Mutating a nanobody against 7,8-dihydroneopterin aldolase

The target was bacterial 7,8-dihydroneopterin aldolase, an enzyme of folate biosynthesis.

Target sequence: MQNFDLLHVRQIRAYGYTGLLPEERRLGQWFEVDLSLWLDLAPAAASDVIAETFDYVQAVTAVQELIQTQSFQLIETLAEAIAQLSLADPRIQQVRVQLTKLTPPIANFSGCVTVELTRSPASSHPSGNSRYLERVQPS

Starting nanobody: QVQLVESGGGLVQPRGSLRLSCAASGFDFSRYLMSWYRQAPGKEREMVSTISGSERFINYSDSVKGRFTISRDNAKNTVYLHMNSLKPEDTAVYYCNAIALSGSPWGQGTQVTVSS

Backbone model:
């Protein structure tokens, strides 16, 4: 199958405690996630059977719980965890995660910060211990 | 019914080692990220380490990085925490939990005490 169909789940919002600053990890803030999921939608479309469809309700709930219950230092790490959560379904051939810190604690900045990453089951790390990502230390 | 049972805790001397186990049942274990948490007396429960079902994502808190190793055996529905170079500040009740599993209860935990 050279082309996969695409399912978007947009504007998943949850309050979480990921952040480099101690006050971010203590006080928390709102995060927003957009998922893009590459999969074959033909079985569900052809059969009209619930068992053939991807459970996007579970996906929303799972992402929200991950954000709410896990605290990392880097949003890159949270985004990676969301990607790995999504790839647990064997139907998913690729996931793109856009994770936004909606109100980053940056002086005189009224915008947001978004990390975007793309992962697939076949392109990633070997089984076993993987290296975790670390940010370049700020100067 | 989701069940998580921690074991392997005990009393250990400083710089010693312990291996914790968490036996899981009642859900498709291999699909879920598993985390270890700990709670010391008078403190909030904190994340210690996380591992994905594929084992391709592993994360550690700064306080344990380089000393603890998380692993899992999906055939046995078990997640492990191998703790080396233990310090008195590692004294806590240790818990495992499945991330994003609806209704996942906390277990009883397993007590780790590092004496001085």
């Amino acid at each position: 199958m050279q082309n996969f169909d695409l399912l978007h789940v947009r504007q998943i919002r949850a309050y979480g405690y990921t952040g480099l600053l101690p006050e971010e990890r203590r006080l928390g803030q709102w995060f927003e996630v957009d998922l893009s999921l590459w999969l074959d939608l033909a079985p569900a479309a052809a059969s009209d059977v619930i068992a053939e469809t991807f459970d996007y309700v579970q996906a929303v709930t799972a992402v929200q719980e991950l954000i709410q219950t896990q605290s990392f230092q880097l949003i890159e790490t949270l985004a990676e965890a969301i990607a790995q959560l999504s790839l647990a379904d064997p139907r998913i051939q690729q996931v793109r995660v856009q994770l936004t810190k909606l109100t980053p604690p940056i002086a005189n900045f009224s915008g947001c910060v978004t990390v975007e990453l793309t992962r697939s089951p076949a392109s990633s790390h070997p089984s076993g211990n993987s290296r975790y990502l670390e940010r370049v230390q700020p100067s | 019914q989701v069940q998580l049972v921690e074991s392997g805790g005990g009393l250990v001397q400083p710089r010693g080692s312990l291996r914790l186990s968490c036996a899981a049942s009642g859900f498709d274990f291999s699909r879920y990220l598993m985390s270890w948490y700990r709670q010391a007396p008078g403190k909030e429960r904190e994340m210690v380490s996380t591992i994905s079902g594929s084992e391709r994502f592993i994360n550690y808190s700064d306080s344990v990085k380089g000393r603890f190793t998380i692993s899992r055996d999906n055939a046995k529905n078990t997640v492990y925490l191998h703790m080396n170079s233990l310090k008195p500040e590692d004294t806590a009740v240790y818990y495992c939990n499945a991330i994003a599993l609806s209704g996942s209860p906390w277990g009883q935990g397993t007590q780790v005490t590092v004496s001085s």

The nanobody began on a largely helical patch of the target, where nonpolar Leu66, Phe72, Ala81 and Leu85 lay among polar Glu65, Gln70, Glu80 and Gln84. Numbering runs sequentially along each chain, without an antibody scheme. All structures and binding changes were computed predictions, unconfirmed by measurement. Each step was compared with the best design so far, called the reference.

1. Phe57Tyr, in the binder's CDR2, greatly weakened predicted binding. The phenylalanine had rested against the target's Thr77, Glu80, Ala81 and Gln84, whereas the variant had no reliable placement. Perhaps the added hydroxyl found no room there.

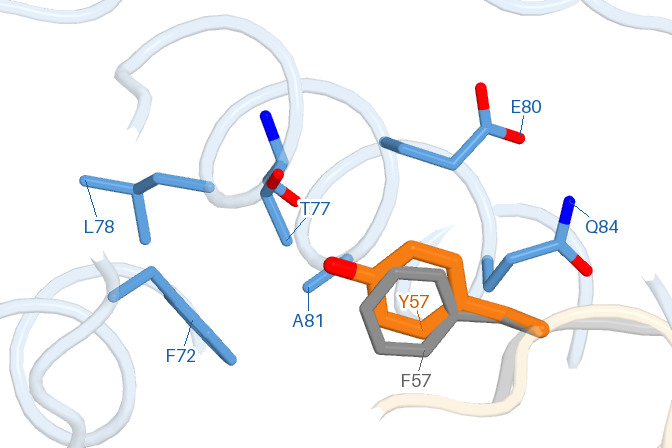
Phe57Tyr laid onto the earlier pose near target Phe72, Glu80 and Ala81, with the old side chain gray, the new one orange and target residues blue. Each close-up shows one of several predicted models, with close polar atoms joined by dashes; the text goes by what most predictions agree on, which may be fewer bonds.

2. With Arg31Ile in CDR1, the reference remained by far the better predicted binder. Arginine had only grazed the target's Ala88 and Asp89, yet isoleucine left no dependable pose. Positive charge near that aspartate may have mattered.

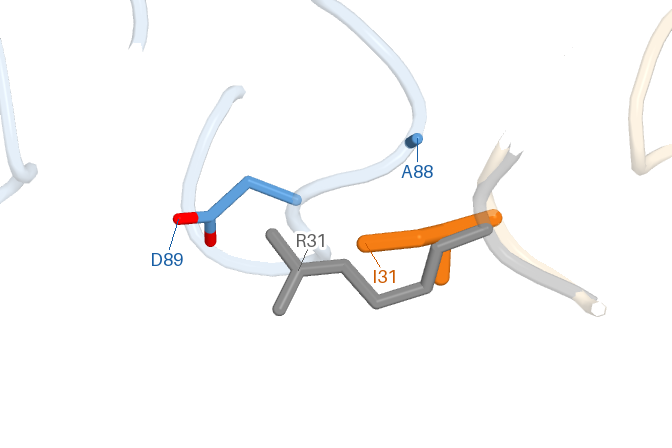
Arg31Ile beside target Ala88 and Asp89.

3. Glu55Gln, in CDR2, made the modelled binder no more or less sticky. Neither side chain held a steady target contact, which probably explains the indifference to charge. The pose moved, trading contacts elsewhere, and the mutation was not kept.

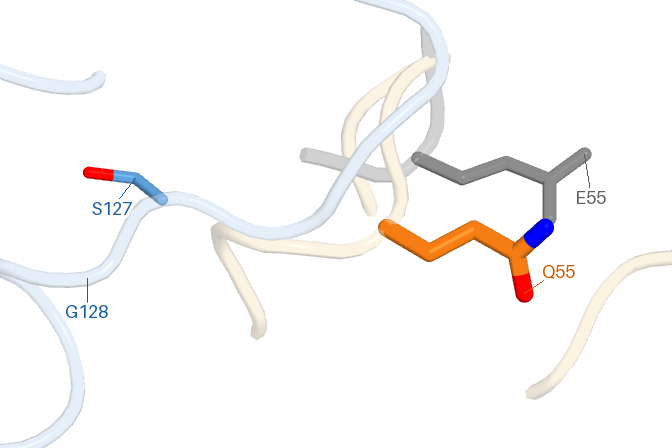
Glu55Gln with target Ser127 and Gly128.

4. When Phe57Ile was applied, predicted binding went up. Isoleucine kept the target's Glu80 and Ala81 and exchanged Thr77 and Gln84 for Phe72. As the binder shifted, its Arg31 formed a hydrogen bond to the target's Leu87 backbone. A compact, branched hydrocarbon seemed to suit this spot, and the variant became the reference.

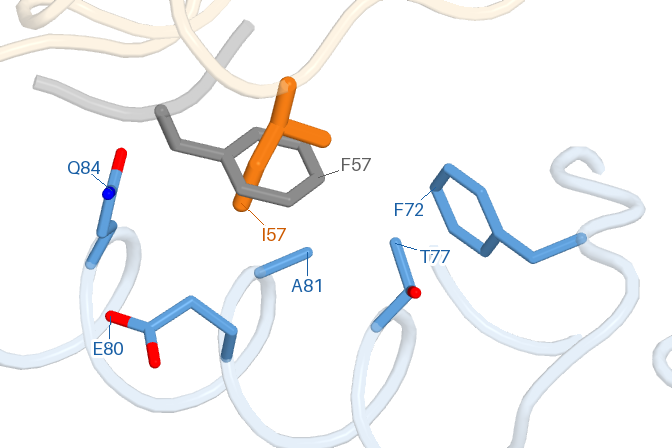
Phe57Ile among target Phe72, Glu80, Ala81 and Gln84.

5. Leu101Gln, in CDR3, was predicted to be highly detrimental. Leucine had merely brushed the target's Gln58, but with glutamine the complex could not be modelled confidently. So light a contact did not explain the loss.

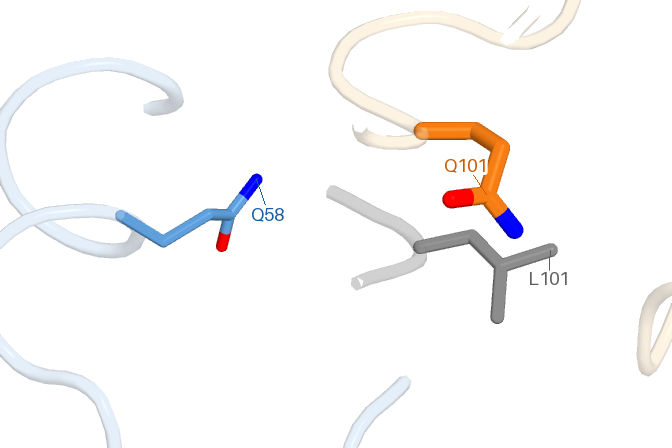
Leu101Gln near target Gln58.

6. Ser102Phe, also in CDR3, strengthened predicted binding. Serine had skimmed the target's Asp55 and Gln58; phenylalanine lay against Phe54, Asp55, Ala59, Asp89 and Ile92. The pose changed, and the binder's Leu101 now reached the target's Leu35 and Leu37 and made a backbone-to-backbone hydrogen bond with Ala59. Burying more nonpolar surface probably helped. This became the reference.

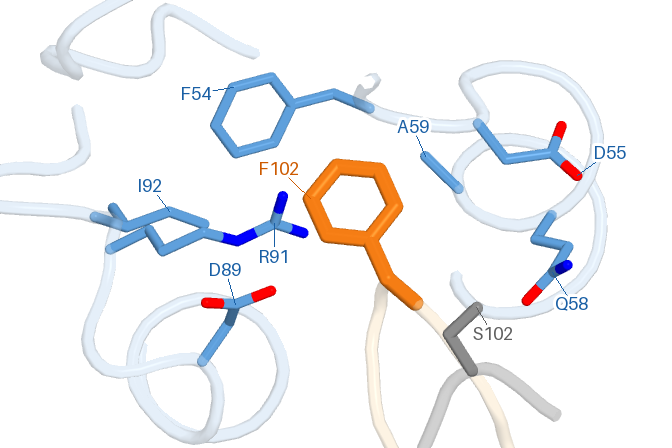
Ser102Phe near target Phe54, Ala59, Asp89 and Ile92, with the old binder laid onto the new pose.

7. Leu33Gln, in CDR1, left the reference far ahead in predicted binding. Leucine had leaned on the target's Leu85, and the variant found no convincing pose. An amide was presumably a poor partner for that hydrocarbon.

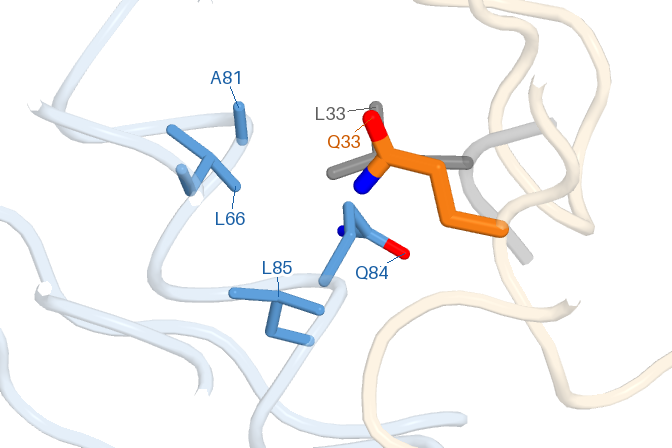
Leu33Gln beside target Ala81, Gln84 and Leu85.

8. Ile99Leu and Phe102His, made together in CDR3, rendered the modelled binder stickier. Position 99 went from packing against the target's Leu85 to lightly touching Leu66, Leu85 and Ala88. Histidine kept only Asp89 of phenylalanine's partners, while the binder's Leu101 gained the target's Phe54 and lost Leu35. A polar ring might suit the aspartate, but neither mutation could be credited alone. Both entered the reference.

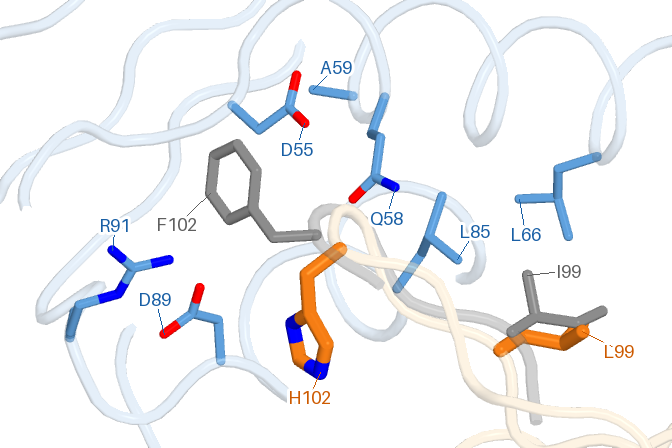
Ile99Leu and Phe102His with target Ala59, Leu66, Leu85 and Asp89.

9. When Ile57Phe restored the original residue, predicted binding fell sharply. Both side chains met the target's Phe72, Glu80 and Ala81, so those contacts offered no explanation. Elsewhere, amid some gains, the binder's Met47 lost the target's Thr69, and its Asn59 lost a hydrogen bond to Gln70. The bulkier ring may have disturbed the surrounding fit. Isoleucine stayed.

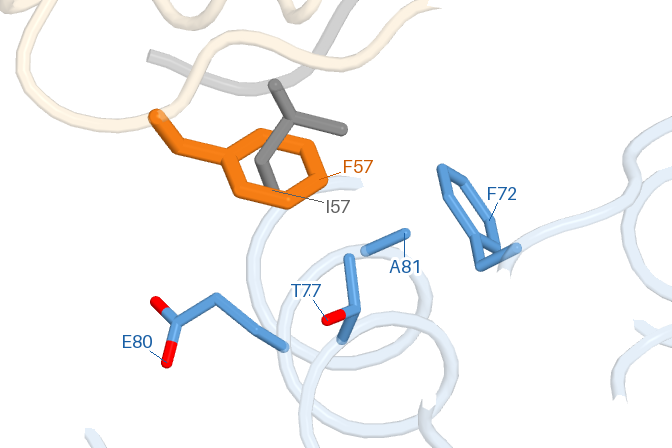
Ile57Phe against target Phe72, Glu80 and Ala81.

10. Leu101Met was predicted to be very harmful to binding. Leucine had nestled among the target's Leu37, Phe54, Ala59, Leu85 and Ser86, with its backbone bonded to Ala59. In a shifted pose, methionine only grazed Gln58. Being hydrophobic was apparently not enough; the pocket seemed to favor leucine's branched shape.

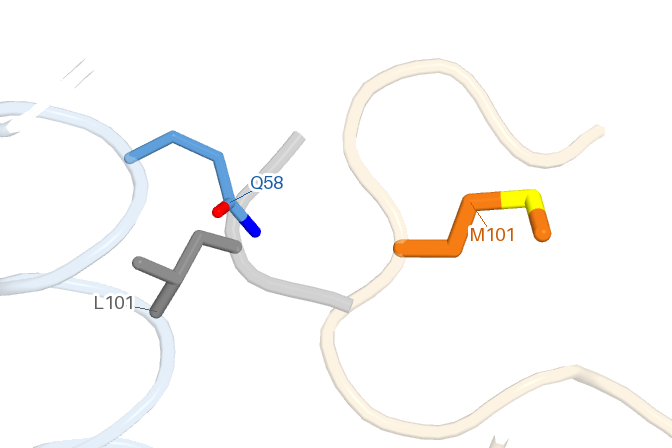
Leu101Met near target Gln58, with the old binder laid onto the new pose.

11. Ala100Gly, in CDR3, weakened predicted binding. Alanine had lightly touched the target's Ala62, Leu85 and Ala88. Glycine made a backbone hydrogen bond to Gln58, but the pose moved and the binder's Leu101 lost the target's Leu37, Phe54 and Ala59. Extra flexibility may have unseated that neighbor, so alanine stayed.

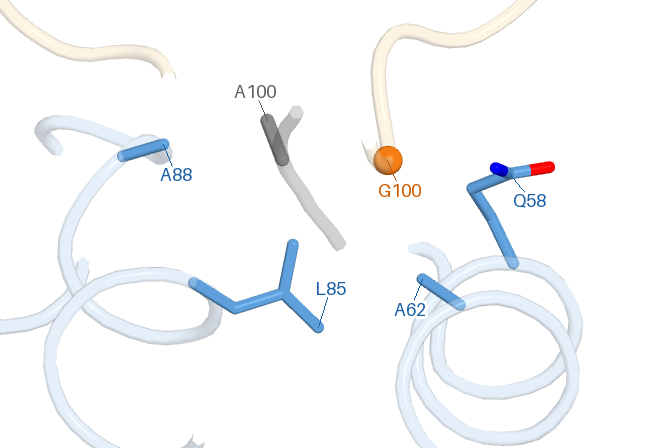
Ala100Gly with target Gln58, Ala62, Leu85 and Ala88.

12. Against Tyr32Glu, in CDR1, the reference was predicted to bind much better. Tyrosine had covered the target's Ala88, while glutamate gave no trustworthy pose. The likely cost was replacing a packing ring with a negative charge close to the target's Asp89.

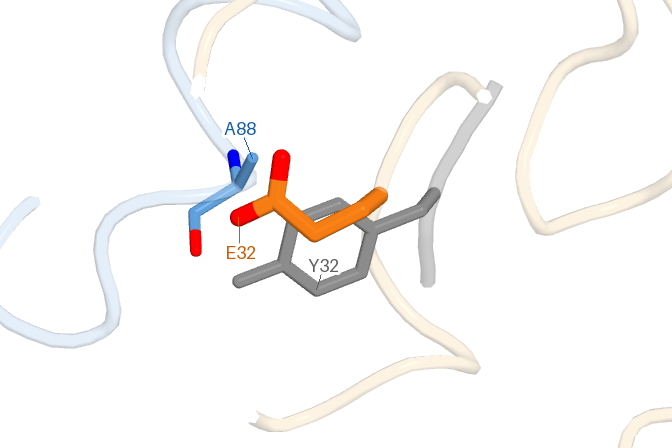
Tyr32Glu beside target Ala88.

13. Ile57Thr made the modelled binder far less sticky. Threonine retained the target's Phe72 but lost Glu80 and Ala81. Although branched like isoleucine, it was probably too short and polar to fill the space.

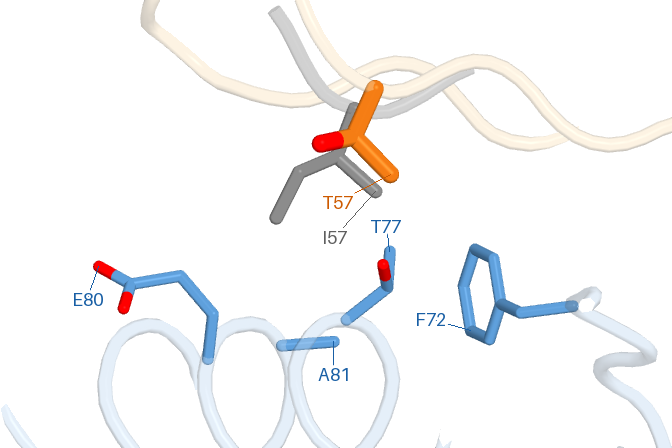
Ile57Thr near target Phe72, Glu80 and Ala81.

14. With Leu101Pro, predicted binding dropped steeply. Leucine's packing and its backbone bond to the target's Ala59 gave way to glancing contacts with Asp55, Gln58 and Asp89, and the binder's His102 lost Asp89. Proline, which lacks both leucine's reach and a backbone NH, presumably could not take the same seat.

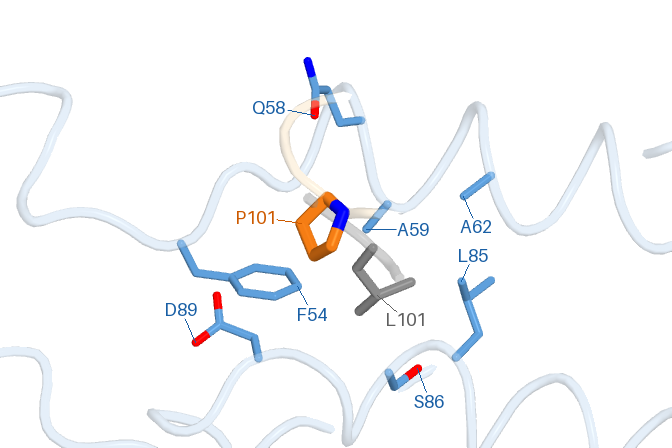
Leu101Pro with target Phe54, Gln58, Ala59 and Leu85.

15. Applied together, Arg31Ser and Leu99Ile were predicted to be strongly detrimental. Serine touched the target's Ala88 in place of arginine's hydrogen bond to the Leu87 backbone, and isoleucine traded light contacts for packing on Leu66. The pose shifted, pulling the binder's Leu101 off the target's Leu37, Phe54 and Ala59. Either mutation could have been responsible, and neither was kept.

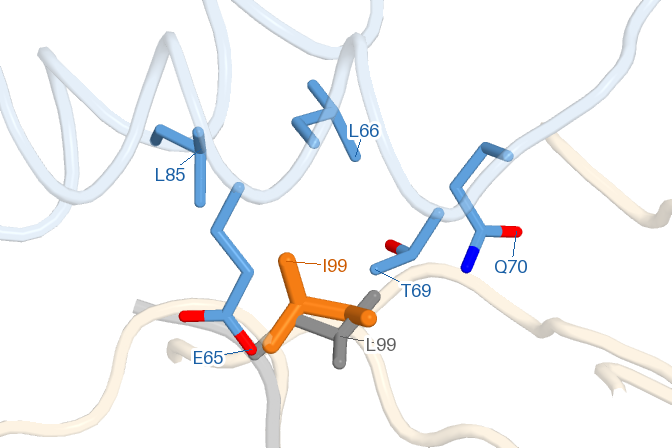
Leu99Ile near target Leu66 and Leu85, with the old binder laid onto the new pose.

The best design was the reference from step 8, carrying Phe57Ile, Ile99Leu and Ser102His. It had a confidently modelled interface and was predicted to bind far better than the starting nanobody.

Final sequence: QVQLVESGGGLVQPRGSLRLSCAASGFDFSRYLMSWYRQAPGKEREMVSTISGSERIINYSDSVKGRFTISRDNAKNTVYLHMNSLKPEDTAVYYCNALALHGSPWGQGTQVTVSS

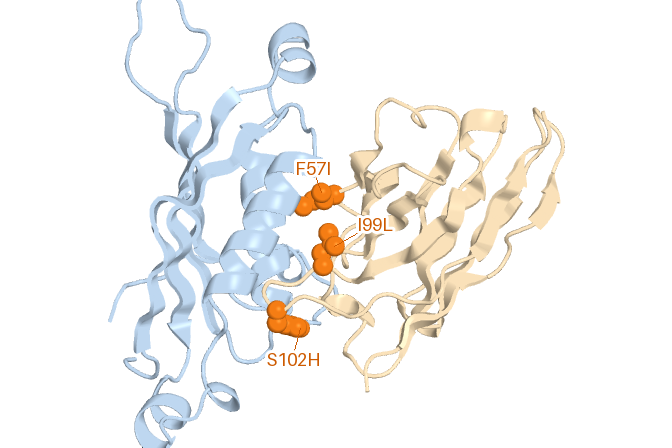
The whole final complex, with the target pale blue, the binder pale orange and side chains that differ from the start as orange spheres.

What, then, did this target want? The predictions favored branched, nonpolar side chains at three binder positions: Leu101 in the pocket lined by the target's Leu37, Phe54, Ala59 and Leu85, Ile57 against Phe72 and Ala81, and Leu33 against Leu85. Around them, the binder's Arg31 bonded to the target's Leu87 backbone, Tyr32 covered Ala88, and Thr50 and Asn59, never varied, bonded to Gln70. A ring was favored at binder position 102, with histidine supported only alongside Leu99.

The predictions argued against aromatic rings or threonine at binder position 57, glutamine at 33, glutamate at 32, isoleucine at 31 and glycine at 100. Above all, they favored keeping Leu101 seated: every replacement tried there fared far worse, even methionine.